# An antibody Fv against a bacterial thiamine-binding protein domain

The target, from a bacterial thiamine-binding protein domain-containing protein: MIIAFSVTPIGAGEGVSEYVADAVRVVRESGLPNSTDAMFTSIEGEWDEVMAVVKAAVDAVAAKAPRVSVVLKADIRAGVTDGLTAKVAAVEEKLAGQ

The starting antibody Fv, heavy and light variable domains: VH: QVQLVQSGAEVKKPGASVKVSCKASGYPLYIFVFHWVRQAPGQGLEWMGYIKYLDGSAEYNQKFKDRVTMTRDTSTSTVYMELSSLRSEDTAVYYCARDIPSRSPLQYWGQGTLVTVSS VL: DVVMTQSPLSLPVTLGQPASISCRSSQSVVNDKGYTYLHWFQQRPGQSPRRLIYKASRRSSGVPDRFSGSGSGTDFTLKISRVEAEDVGVYYCSQSMHKPVTFGGGTKVEIK

Modelled complex:
């Protein structure tokens, strides 16, 4: 499955990029396939693996901010085990073919 | 920066016990399990069991169940494997390894600890 | 215990040529959701094991794309598309579907 999520500190003022870096570092160190874009961090894995990492990333931001907002979307498909790589590769192949 | 740093080599006599440490980095540790895998000289790999960092619960390979104990100390970020009633056949390099607890494969490994059992 | 059988046990290879290692499990290593718990490790001389491939076909971070894994059920293959000198070592398959976790006997890759 693939989860895309974002964690936004509330009441932290300027320096939001530091909180984003804390969350992304947790995701990077998890060892699960992941990518980060301007809006979301995506993680691929089994449900329990991914949700443990998401919770830890949220906890890292919440340790430094009085309030956090979390947006999370999950794409769950039976039998798909490399969805992050396959989706990116498919898009890049189509762009290159045009 | 994930690091698993193990304690130094040990020499033991038959019948003794050994306790190997594995100091972990990479925060947060509570989402991980820590495995112990051994390798006798010139031989393959043998899984001994794992411990969940969060609650200290462990699961052992039945082969070692009555001789192995795995513990952790959250104040020092360290996991331990203790093997009792040592025999010469227990001479091996003992590795700790870390992963996430959903049958994820042994992603990060320590440097290994040589335990030599000889009279 | 699930027995993991590797072949060949010794694999002399020529630099720049492909290499292939087979692993067979005595039981299926696929769960009821279709995840395959078959993994490949490399152990260079004098070093700790390093995970190359996990869940049959996924490369670990930092592993060159000349390494690929394939297979299903009980039959699996690790391929090296062009062998390099740094690929010398012993390769192990492992299953984590069934307890205890078990490893294959290893395949020693040497440059001939």
């Amino acid at each position: 499955m693939i989860i895309a999520f974002s964690v936004t500190p509330i009441g932290a003022g300027e320096g939001v990029s530091e909180y984003v870096a804390d969350a992304v570092r947790v995701v990077r160190e998890s060892g699960l396939p992941n990518s980060t874009d301007a809006m979301f961090t995506s993680i691929e894995g089994e449900w329990d693996e991914v949700m443990a990492v998401v919770k830890a990333a949220v906890d890292a931001v919440a340790a430094k901010a009085p309030r956090v907002s979390v947006v999370l979307k999950a794409d769950i498909r039976a039998g798909v085990t490399d969805g992050l790589t396959a989706k990116v590769a498919a898009v890049e192949e189509k762009l290159a073919g045009q | 920066q994930v690091q698993l740093v193990q304690s130094g080599a040990e020499v033991k006599k038959p019948g003794a016990s050994v306790k190997v440490s594995c100091k972990a980095s990479g925060y947060p540790l509570y989402i991980f399990v820590f495995h112990w895998v051994r390798q006798a000289p010139g031989q393959g790999l043998e899984w001994m069991g794992y411990i969940k960092y969060l609650d200290g619960s462990a699961e052992y390979n039945q082969k070692f169940k009555d001789r192995v104990t795995m513990t952790r100390d959250t104040s020092t970020s360290t996991v331990y494997m203790e093997l009792s009633s040592l025999r010469s056949e227990d001479t091996a390099v003992y590795y700790c390894a870390r992963d996430i607890p959903s049958r994820s494969p042994l992603q990060y490994w320590g440097q290994g600890t040589l335990v030599t059992v000889s009279s | 215990d699930v027995v993991m059988t590797q072949s060949p046990l010794s694999l002399p290879v020529t630099l720049g040529q492909p290499a292939s290692i087979s692993c067979r499990s005595s039981q299926s290593v696929v769960n009821d959701k279709g995840y395959t718990y078959l993994h490949w490790f490399q152990q260079r001389p004098g070093q700790s094991p390093r995970r190359l491939i996990y869940k049959a076909s996924r490369r670990s971070s930092g592993v060159p794309d000349r390494f690929s894994g394939s297979g299903s059920g009980t039959d699996f293959t690790l391929k090296i598309s062009r062998v390099e000198a740094e690929d010398v070592g012993v390769y192990y398959c492992s299953q984590s579907m069934h307890k205890p976790v078990t490893f294959g006997g290893g395949t020693k890759v040497e440059i001939k």

The site combines two target helices, one bearing V26, E29 and S30 and the other running from D48 to A63, with neighbouring loops that include L32, E46 and T81. The heavy chain lies across the helices, while the light chain meets E46, E49 and the region around T81.

Antibody residues are labelled heavy or light and numbered sequentially along each chain; residues with no chain label belong to the target. Each mutant is made from the running best and compared with it. All structures and binding outcomes here are computed, with no measured affinities behind them.

## Light Y54F

For light Y54F, predicted affinity is about level with that of the starting design. The framework tyrosine only grazes target P33, and phenylalanine settles against it more fully. The hydroxyl appears dispensable, but the closer fit brings no clear benefit, and tyrosine stays.

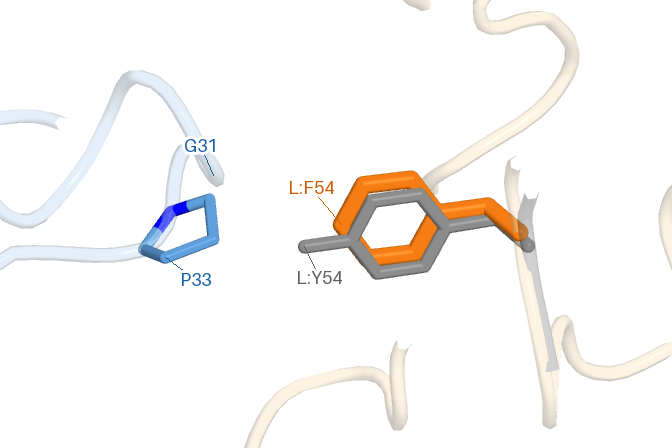
Light Y54F beside target G31 and P33, with the old side chain gray, the new one orange and target residues blue. Here and below, any dashes link polar atoms that lie close in one sampled model; the text goes by what most predictions agree on, which may be fewer bonds.

## Heavy I100L

Relative to the running best, heavy I100L makes the predicted interaction stronger. In CDR-H3, isoleucine rests against target S30, L32 and E49. Leucine keeps L32 and E49 but trades S30 for V53. Branching one carbon farther from the backbone, it probably fits the nonpolar patch between L32 and V53 better. This mutant becomes the running best.

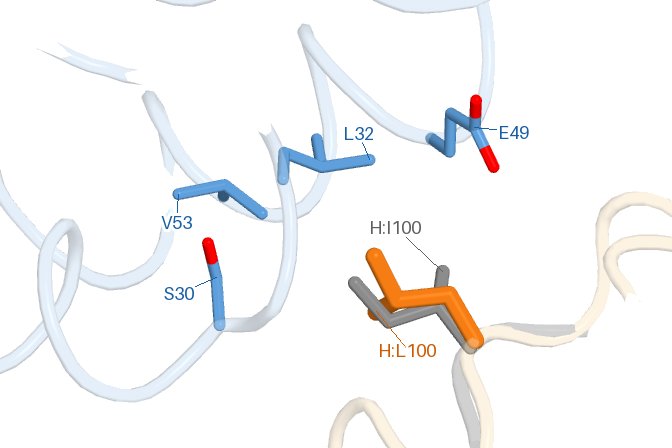
Heavy I100L among target S30, L32, E49 and V53.

## Heavy Y27R and light Y35D/Y54H

Heavy Y27R with light Y35D/Y54H is expected to leave the Fv binding far less tightly. Beforehand, the heavy Y27 backbone hydrogen-bonds to E29, light Y35 lies against E46, and light Y54 brushes P33. The mutant cannot be placed reliably, so its contacts are unknown. An aspartate near E46 could be repelled, though no substitution is tested separately. The set is dropped.

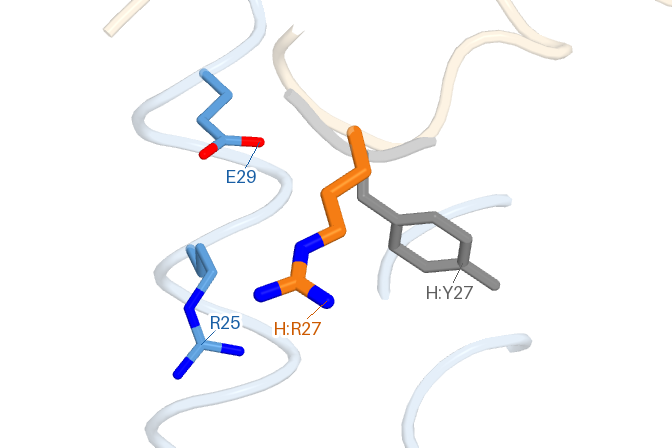
Heavy Y27R with target R25 and E29.

## Heavy L100S

The predicted consequence of heavy L100S is greatly weakened binding. Leucine covers L32, E49 and V53, whereas the serine mutant has no dependable docked structure. Serine is short and polar, and probably leaves the nonpolar patch unfilled. Since nothing else changes, this marks heavy position 100 as a likely anchor, and leucine is retained.

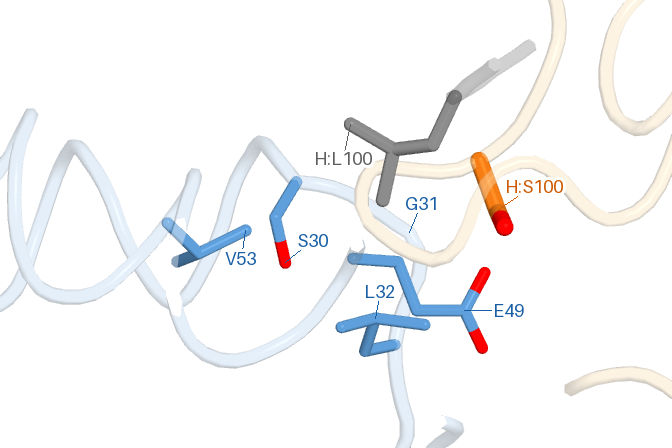
Heavy L100S, laid onto the earlier design's pose, with target S30, G31, L32, E49 and V53.

## Light Y37K

By the model's reckoning, light Y37K is a far weaker binder than the running best. The CDR-L1 tyrosine both hydrogen-bonds to E46 and presses against it; lysine offers a salt bridge instead. Opposite charges look attractive, but a flexible lysine is costly to strip of water and order, and may not replace the ring's broad surface. Tyrosine stays.

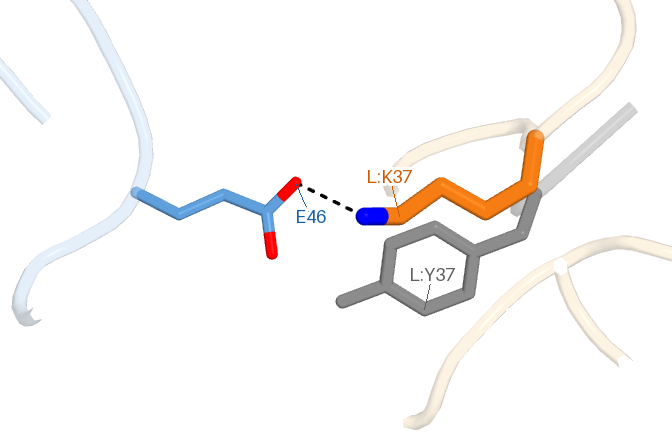
Light Y37K next to target E46.

## Heavy P28Y/P101R/P105G and light R58I

Heavy P28Y/P101R/P105G with light R58I gives a gain in predicted affinity. In CDR-H1, heavy Y28 keeps the proline's contacts with V26 and A56 and extends to D59 and A60. Heavy R101 reaches A52, where proline had no lasting contact, while heavy position 105 stays clear of the target. Light I58 gives up the arginine's salt bridge to E44 and leans on T81.

Elsewhere, heavy Y27 and heavy S102 lose hydrogen bonds to E29 and E49 respectively, and heavy F32 eases away from S30. Wider coverage of the alanine-rich helix plausibly outweighs these losses, but the credit cannot be divided. All four substitutions are carried forward.

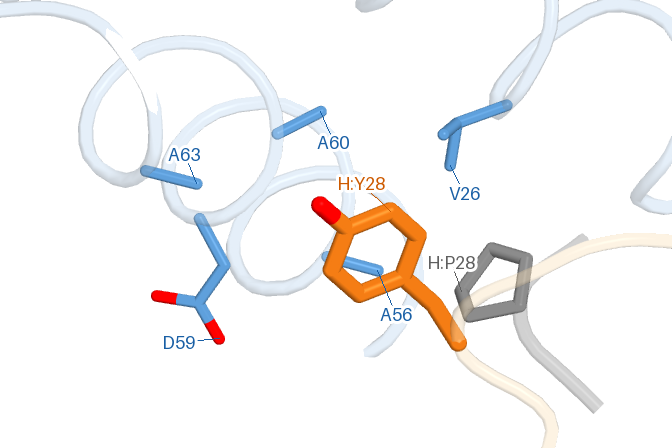
Heavy P28Y with target V26, A56, D59, A60 and A63.

## Light Y35M/K55E/S57G

Relative to the running best, light Y35M/K55E/S57G makes the modelled interaction far weaker. Originally, light Y35 touches E46, light K55 in CDR-L2 forms salt bridges with E46 and E49, and light S57 skims T81. No trustworthy complex emerges for the mutant. Reversing a charge between two glutamates is the likeliest cause, although the other changes may contribute. None is kept.

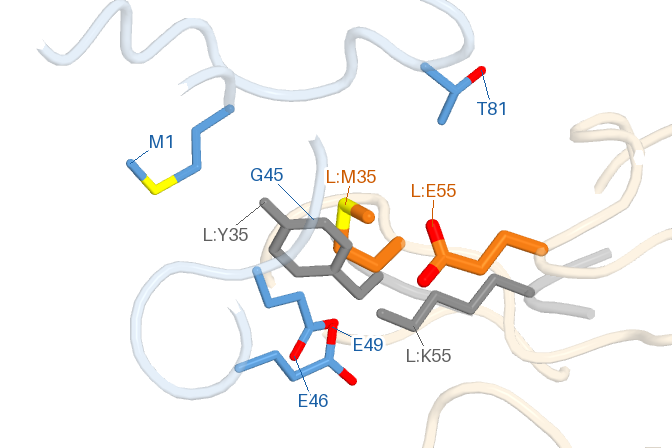
Light Y35M and K55E with target M1, G45, E46, E49 and T81.

## Heavy Y28W/Y30F/R101Y

Heavy Y28W/Y30F/R101Y is predicted to leave the Fv binding much less tightly. Tryptophan covers the same target residues as heavy Y28. Heavy F30, lacking a hydroxyl, loses the hydrogen bond to D59 and also the contact with A56. Heavy Y101 spreads over D48, E49 and A52 and hydrogen-bonds to the D48 backbone, but carries no positive charge.

Meanwhile heavy Y27 gains contact with D22, R25 and V26, as heavy I31 leaves A52 and V53 and heavy V2 leaves E29. CDR-H1 seems to shift, and the new contacts apparently do not compensate. The mutant is set aside.

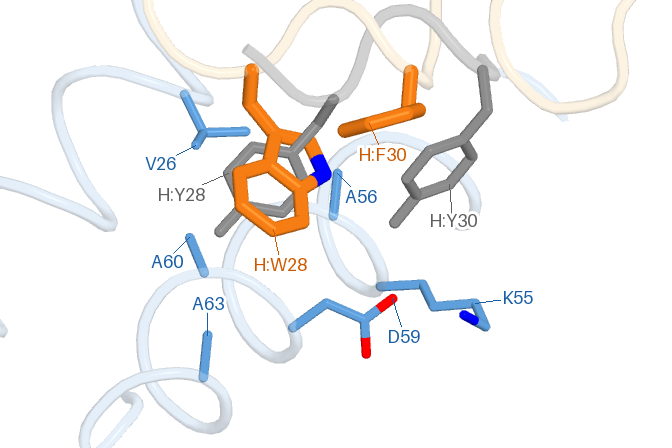
Heavy Y28W and Y30F with target V26, K55, A56, D59, A60 and A63.

## Heavy I31L/L100N/Q107L and light Y35K

The computed consequence of heavy I31L/L100N/Q107L with light Y35K is severely weakened binding. In the running best, heavy I31 covers A52, V53 and A56, heavy L100 covers L32, E49 and V53, heavy Q107 hydrogen-bonds to the S30 backbone, and light Y35 meets E46. The mutant's placement is too uncertain to interpret. Polar asparagine at heavy position 100 echoes the serine result, but need not be the only cause. The set is discarded.

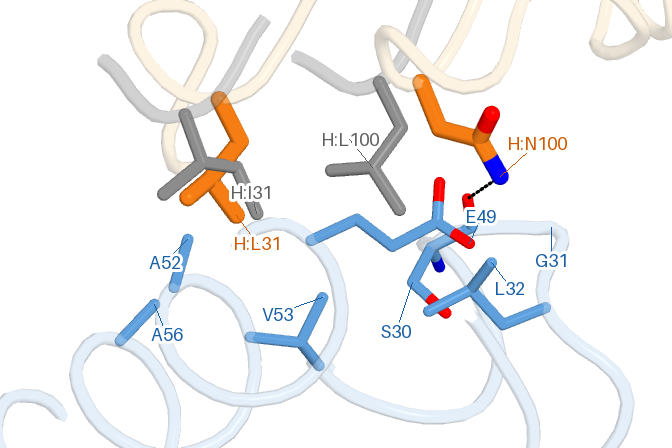
Heavy I31L and L100N with target S30, G31, L32, E49, A52, V53 and A56.

## Heavy I31T and light Y54W/S57Q

By the model's reckoning, heavy I31T with light Y54W/S57Q is a weaker binder than the running best. Threonine only brushes A52 and A56 and misses V53, all of which isoleucine covers. Light W54 improves a glancing contact to a fuller one with L32 and P33, and light Q57 gains a hydrogen bond to T81. Heavy Y27 and F32 also pick up R25 and S30 respectively. Lost nonpolar contact on the helix may outweigh these additions, and none of the substitutions is kept.

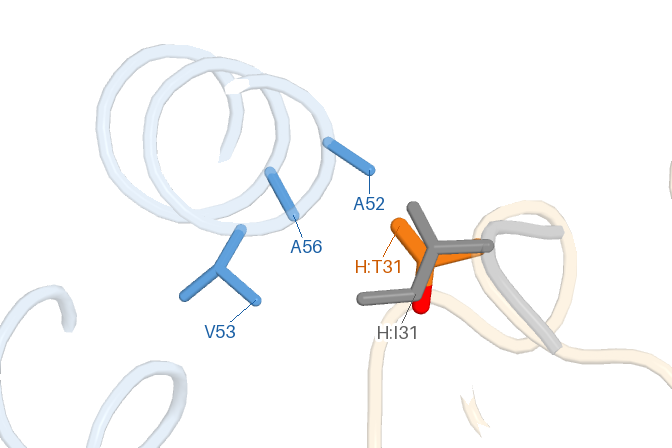
Heavy I31T facing target A52, V53 and A56.

## Heavy S57E

For heavy S57E, predicted affinity is essentially unchanged. Neither serine nor glutamate at this CDR-H2 position makes a persistent contact, so the added charge is probably too remote from the acidic site to matter. Serine stays.

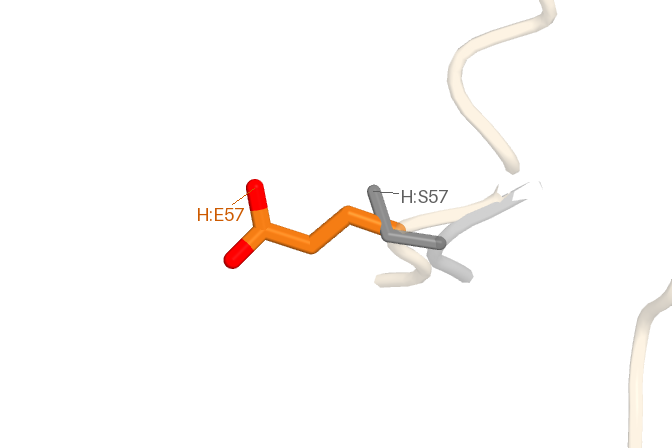
Heavy S57E, with no target residue near enough to be drawn.

## Heavy Y28W

Relative to the running best, heavy Y28W alone makes the predicted interaction neither clearly stronger nor weaker. Tryptophan keeps A56, D59 and A60 but lets go of V26. Heavy Y27 gains R25, light Y35 hydrogen-bonds to the M1 backbone, and light K55 fits less closely against E46.

Either ring seems to suit this surface, so the large loss with heavy Y28W/Y30F/R101Y more likely involves the other two substitutions. Tyrosine is retained.

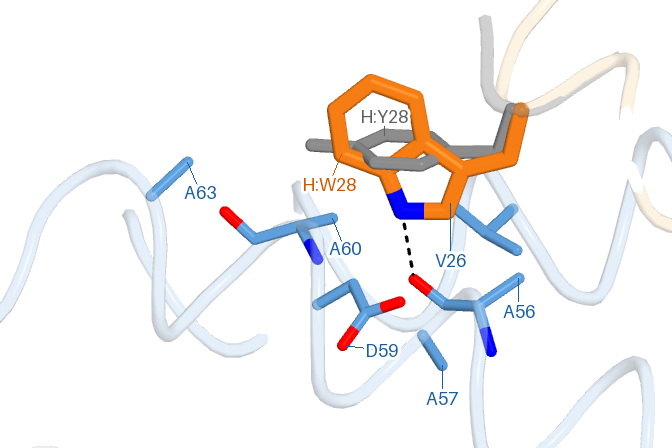
Heavy Y28W with target V26, A56, A57, D59, A60 and A63.

## Heavy G26S/R101E and light Y35F/Y54D

Heavy G26S/R101E with light Y35F/Y54D is expected to leave the Fv binding less tightly. Heavy S26 hydrogen-bonds to E29, which glycine hardly reaches, and light F35 keeps E46 while adding G79. However, heavy E101 loses the arginine's contact with A52, and light D54 loses the tyrosine's faint contact with G31 and P33.

Elsewhere, heavy F32 meets S30 and heavy S102 bonds to E49, while heavy Y28 leaves A56. Two new carboxylates near an acidic surface are a plausible liability. The running best stands.

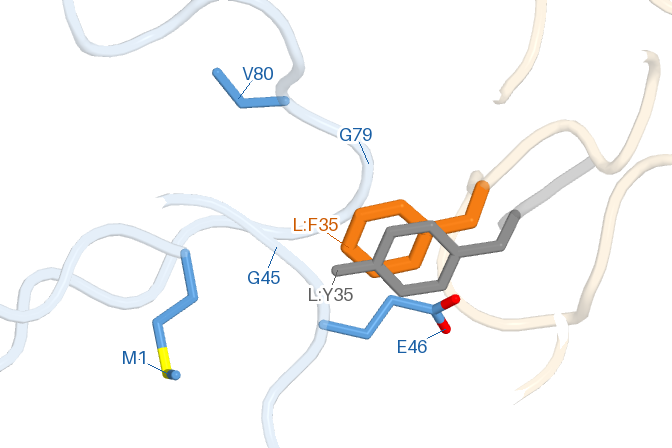
Light Y35F with target M1, G45, E46, G79 and V80.

## Heavy Y108L

The predicted consequence of heavy Y108L is roughly preserved binding. The CDR-H3 tyrosine just reaches G31, and leucine makes no steady contact. Heavy F32 gains S30, while heavy I31 loosens from A56 and light K55 from E46. The position appears peripheral, and tyrosine stays.

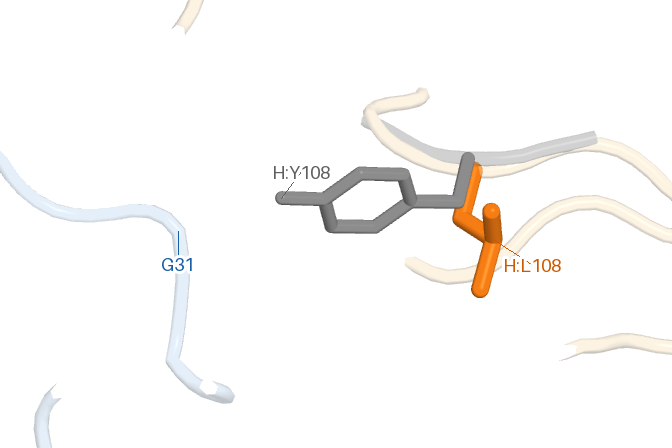
Heavy Y108L near target G31.

## Heavy F32Y/Q107N and light M97L

By the model's reckoning, heavy F32Y/Q107N with light M97L is a stronger binder than the running best. Heavy Y32 rests against S30, where phenylalanine only skims E29 and S30. The shorter heavy N107 gives up a hydrogen bond to the S30 backbone and lightly touches S30 and G31. Light position 97, in CDR-L3, has no lasting target contact with either residue.

Heavy R101 also gains a hydrogen bond to the D48 backbone, while light K55 lies less snugly against E46. Better seating of the heavy loops may explain the gain, though no single substitution can claim it. All three are carried forward.

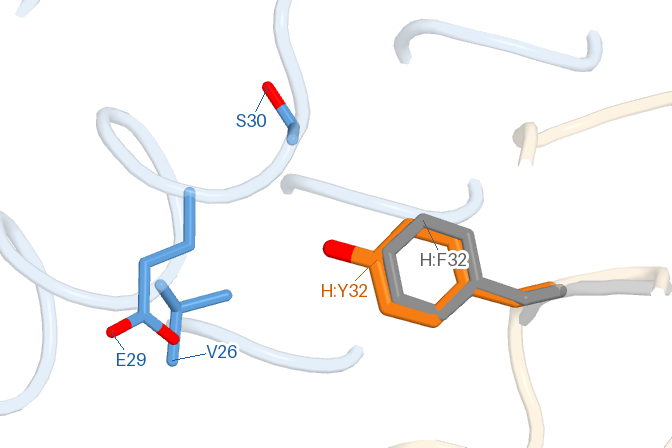
Heavy F32Y with target V26, E29 and S30.

## Heavy R98Y/R103Y and light Y35S/Y54D

Heavy R98Y/R103Y with light Y35S/Y54D gives a large loss in predicted affinity. Heavy R98 hydrogen-bonds to the E29 backbone and heavy R103 forms salt bridges with E46 and D48; neither tyrosine engages the target. Light S35 hydrogen-bonds to E46 but forfeits the ring's contacts with E46 and G79 and its bond to the M1 backbone. Light D54 loses the faint contacts with G31, L32 and P33.

Heavy V2, I31 and Y32 also lose contacts, while the heavy Q1 backbone gains a bond to E29. Removing two positive charges and adding a negative one probably suits this site poorly. The mutant is dropped.

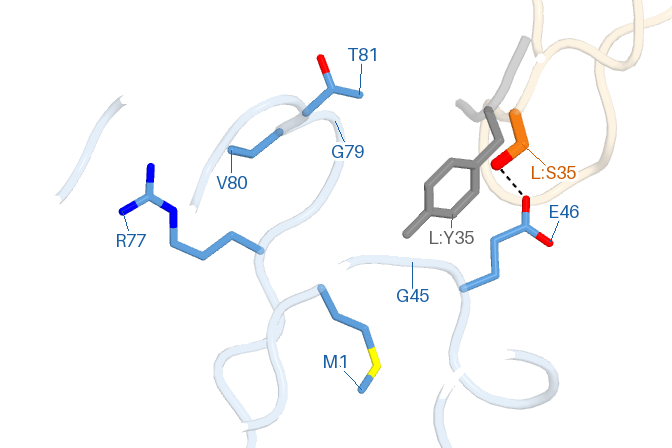
Light Y35S with target M1, G45, E46, R77, G79, V80 and T81.

## Heavy Y30F/R101K and light Y54R

Relative to the running best, heavy Y30F/R101K with light Y54R makes the predicted interaction far weaker. Heavy F30 again loses the hydrogen bond to D59. Heavy K101 lies against D48 and E49 but lacks the arginine's salt bridge and backbone hydrogen bond to D48. Light R54 exchanges glancing loop contacts for a salt bridge to E49.

Heavy Y27 moves onto R25, V26 and E29 as heavy Y28 leaves V26. Added positive charge evidently does not ensure a gain. Both mutants containing heavy Y30F fare very poorly, but both also replace heavy R101, so the two effects remain entangled. None of these changes is kept.

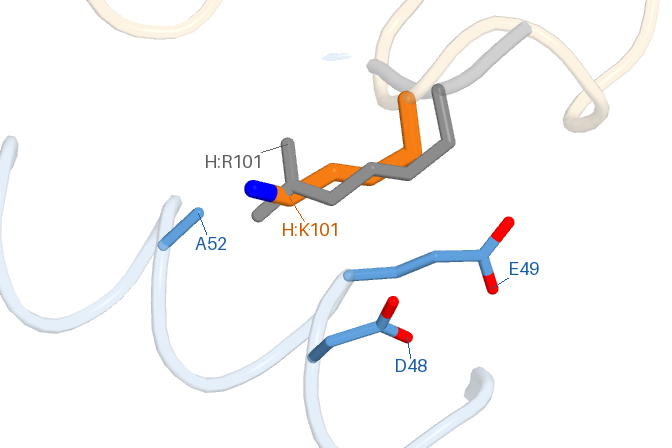
Heavy R101K with target D48, E49 and A52.

## What the target asks of a binder

The best design overall carries heavy P28Y/F32Y/I100L/P101R/P105G/Q107N and light R58I/M97L. It is predicted to bind far better than the start, with a confidently modelled interface.

Its sequence: VH: QVQLVQSGAEVKKPGASVKVSCKASGYYLYIYVFHWVRQAPGQGLEWMGYIKYLDGSAEYNQKFKDRVTMTRDTSTSTVYMELSSLRSEDTAVYYCARDLRSRSGLNYWGQGTLVTVSS VL: DVVMTQSPLSLPVTLGQPASISCRSSQSVVNDKGYTYLHWFQQRPGQSPRRLIYKASIRSSGVPDRFSGSGSGTDFTLKISRVEAEDVGVYYCSQSLHKPVTFGGGTKVEIK

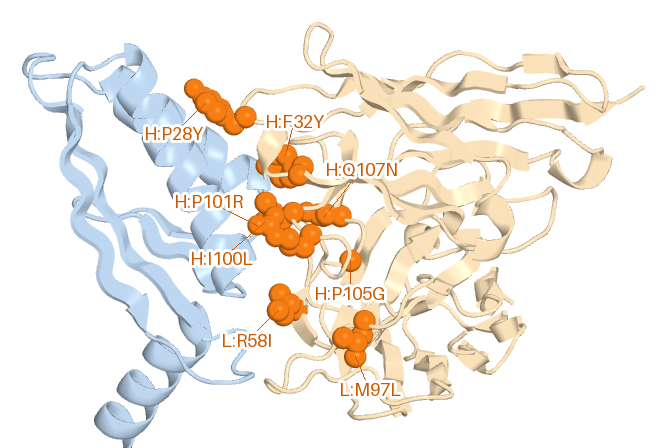
The final complex, with the target pale blue, the binder pale orange and side chains that differ from the start as orange spheres.

On the helices, the predictions favor well-fitted nonpolar side chains. The clearest case is heavy position 100, where leucine against L32 and V53 surpasses isoleucine, and serine is very costly. Heavy position 28 accepts tyrosine or tryptophan over A56, D59 and A60. With evidence only from combined substitutions, the predictions also favor heavy I31 on A52, V53 and A56, heavy Y32 at S30, and a heavy Y30 hydroxyl for D59.

Around the acidic cluster of E46, D48 and E49, they favor specific partners. Light Y37 supplies a ring and a hydrogen bond that lysine does not replace. Heavy R101, heavy R103 and light K55 provide salt bridges, with light Y35 alongside and heavy R98 holding the E29 backbone, although none of these is tested alone. Heavy positions 57 and 108 and light position 54 each tolerate the lone substitution tried there, without benefit.

The predictions argue against small or polar residues on the nonpolar patch, new carboxylates near the acidic cluster, and giving up a well-seated tyrosine merely to gain a salt bridge.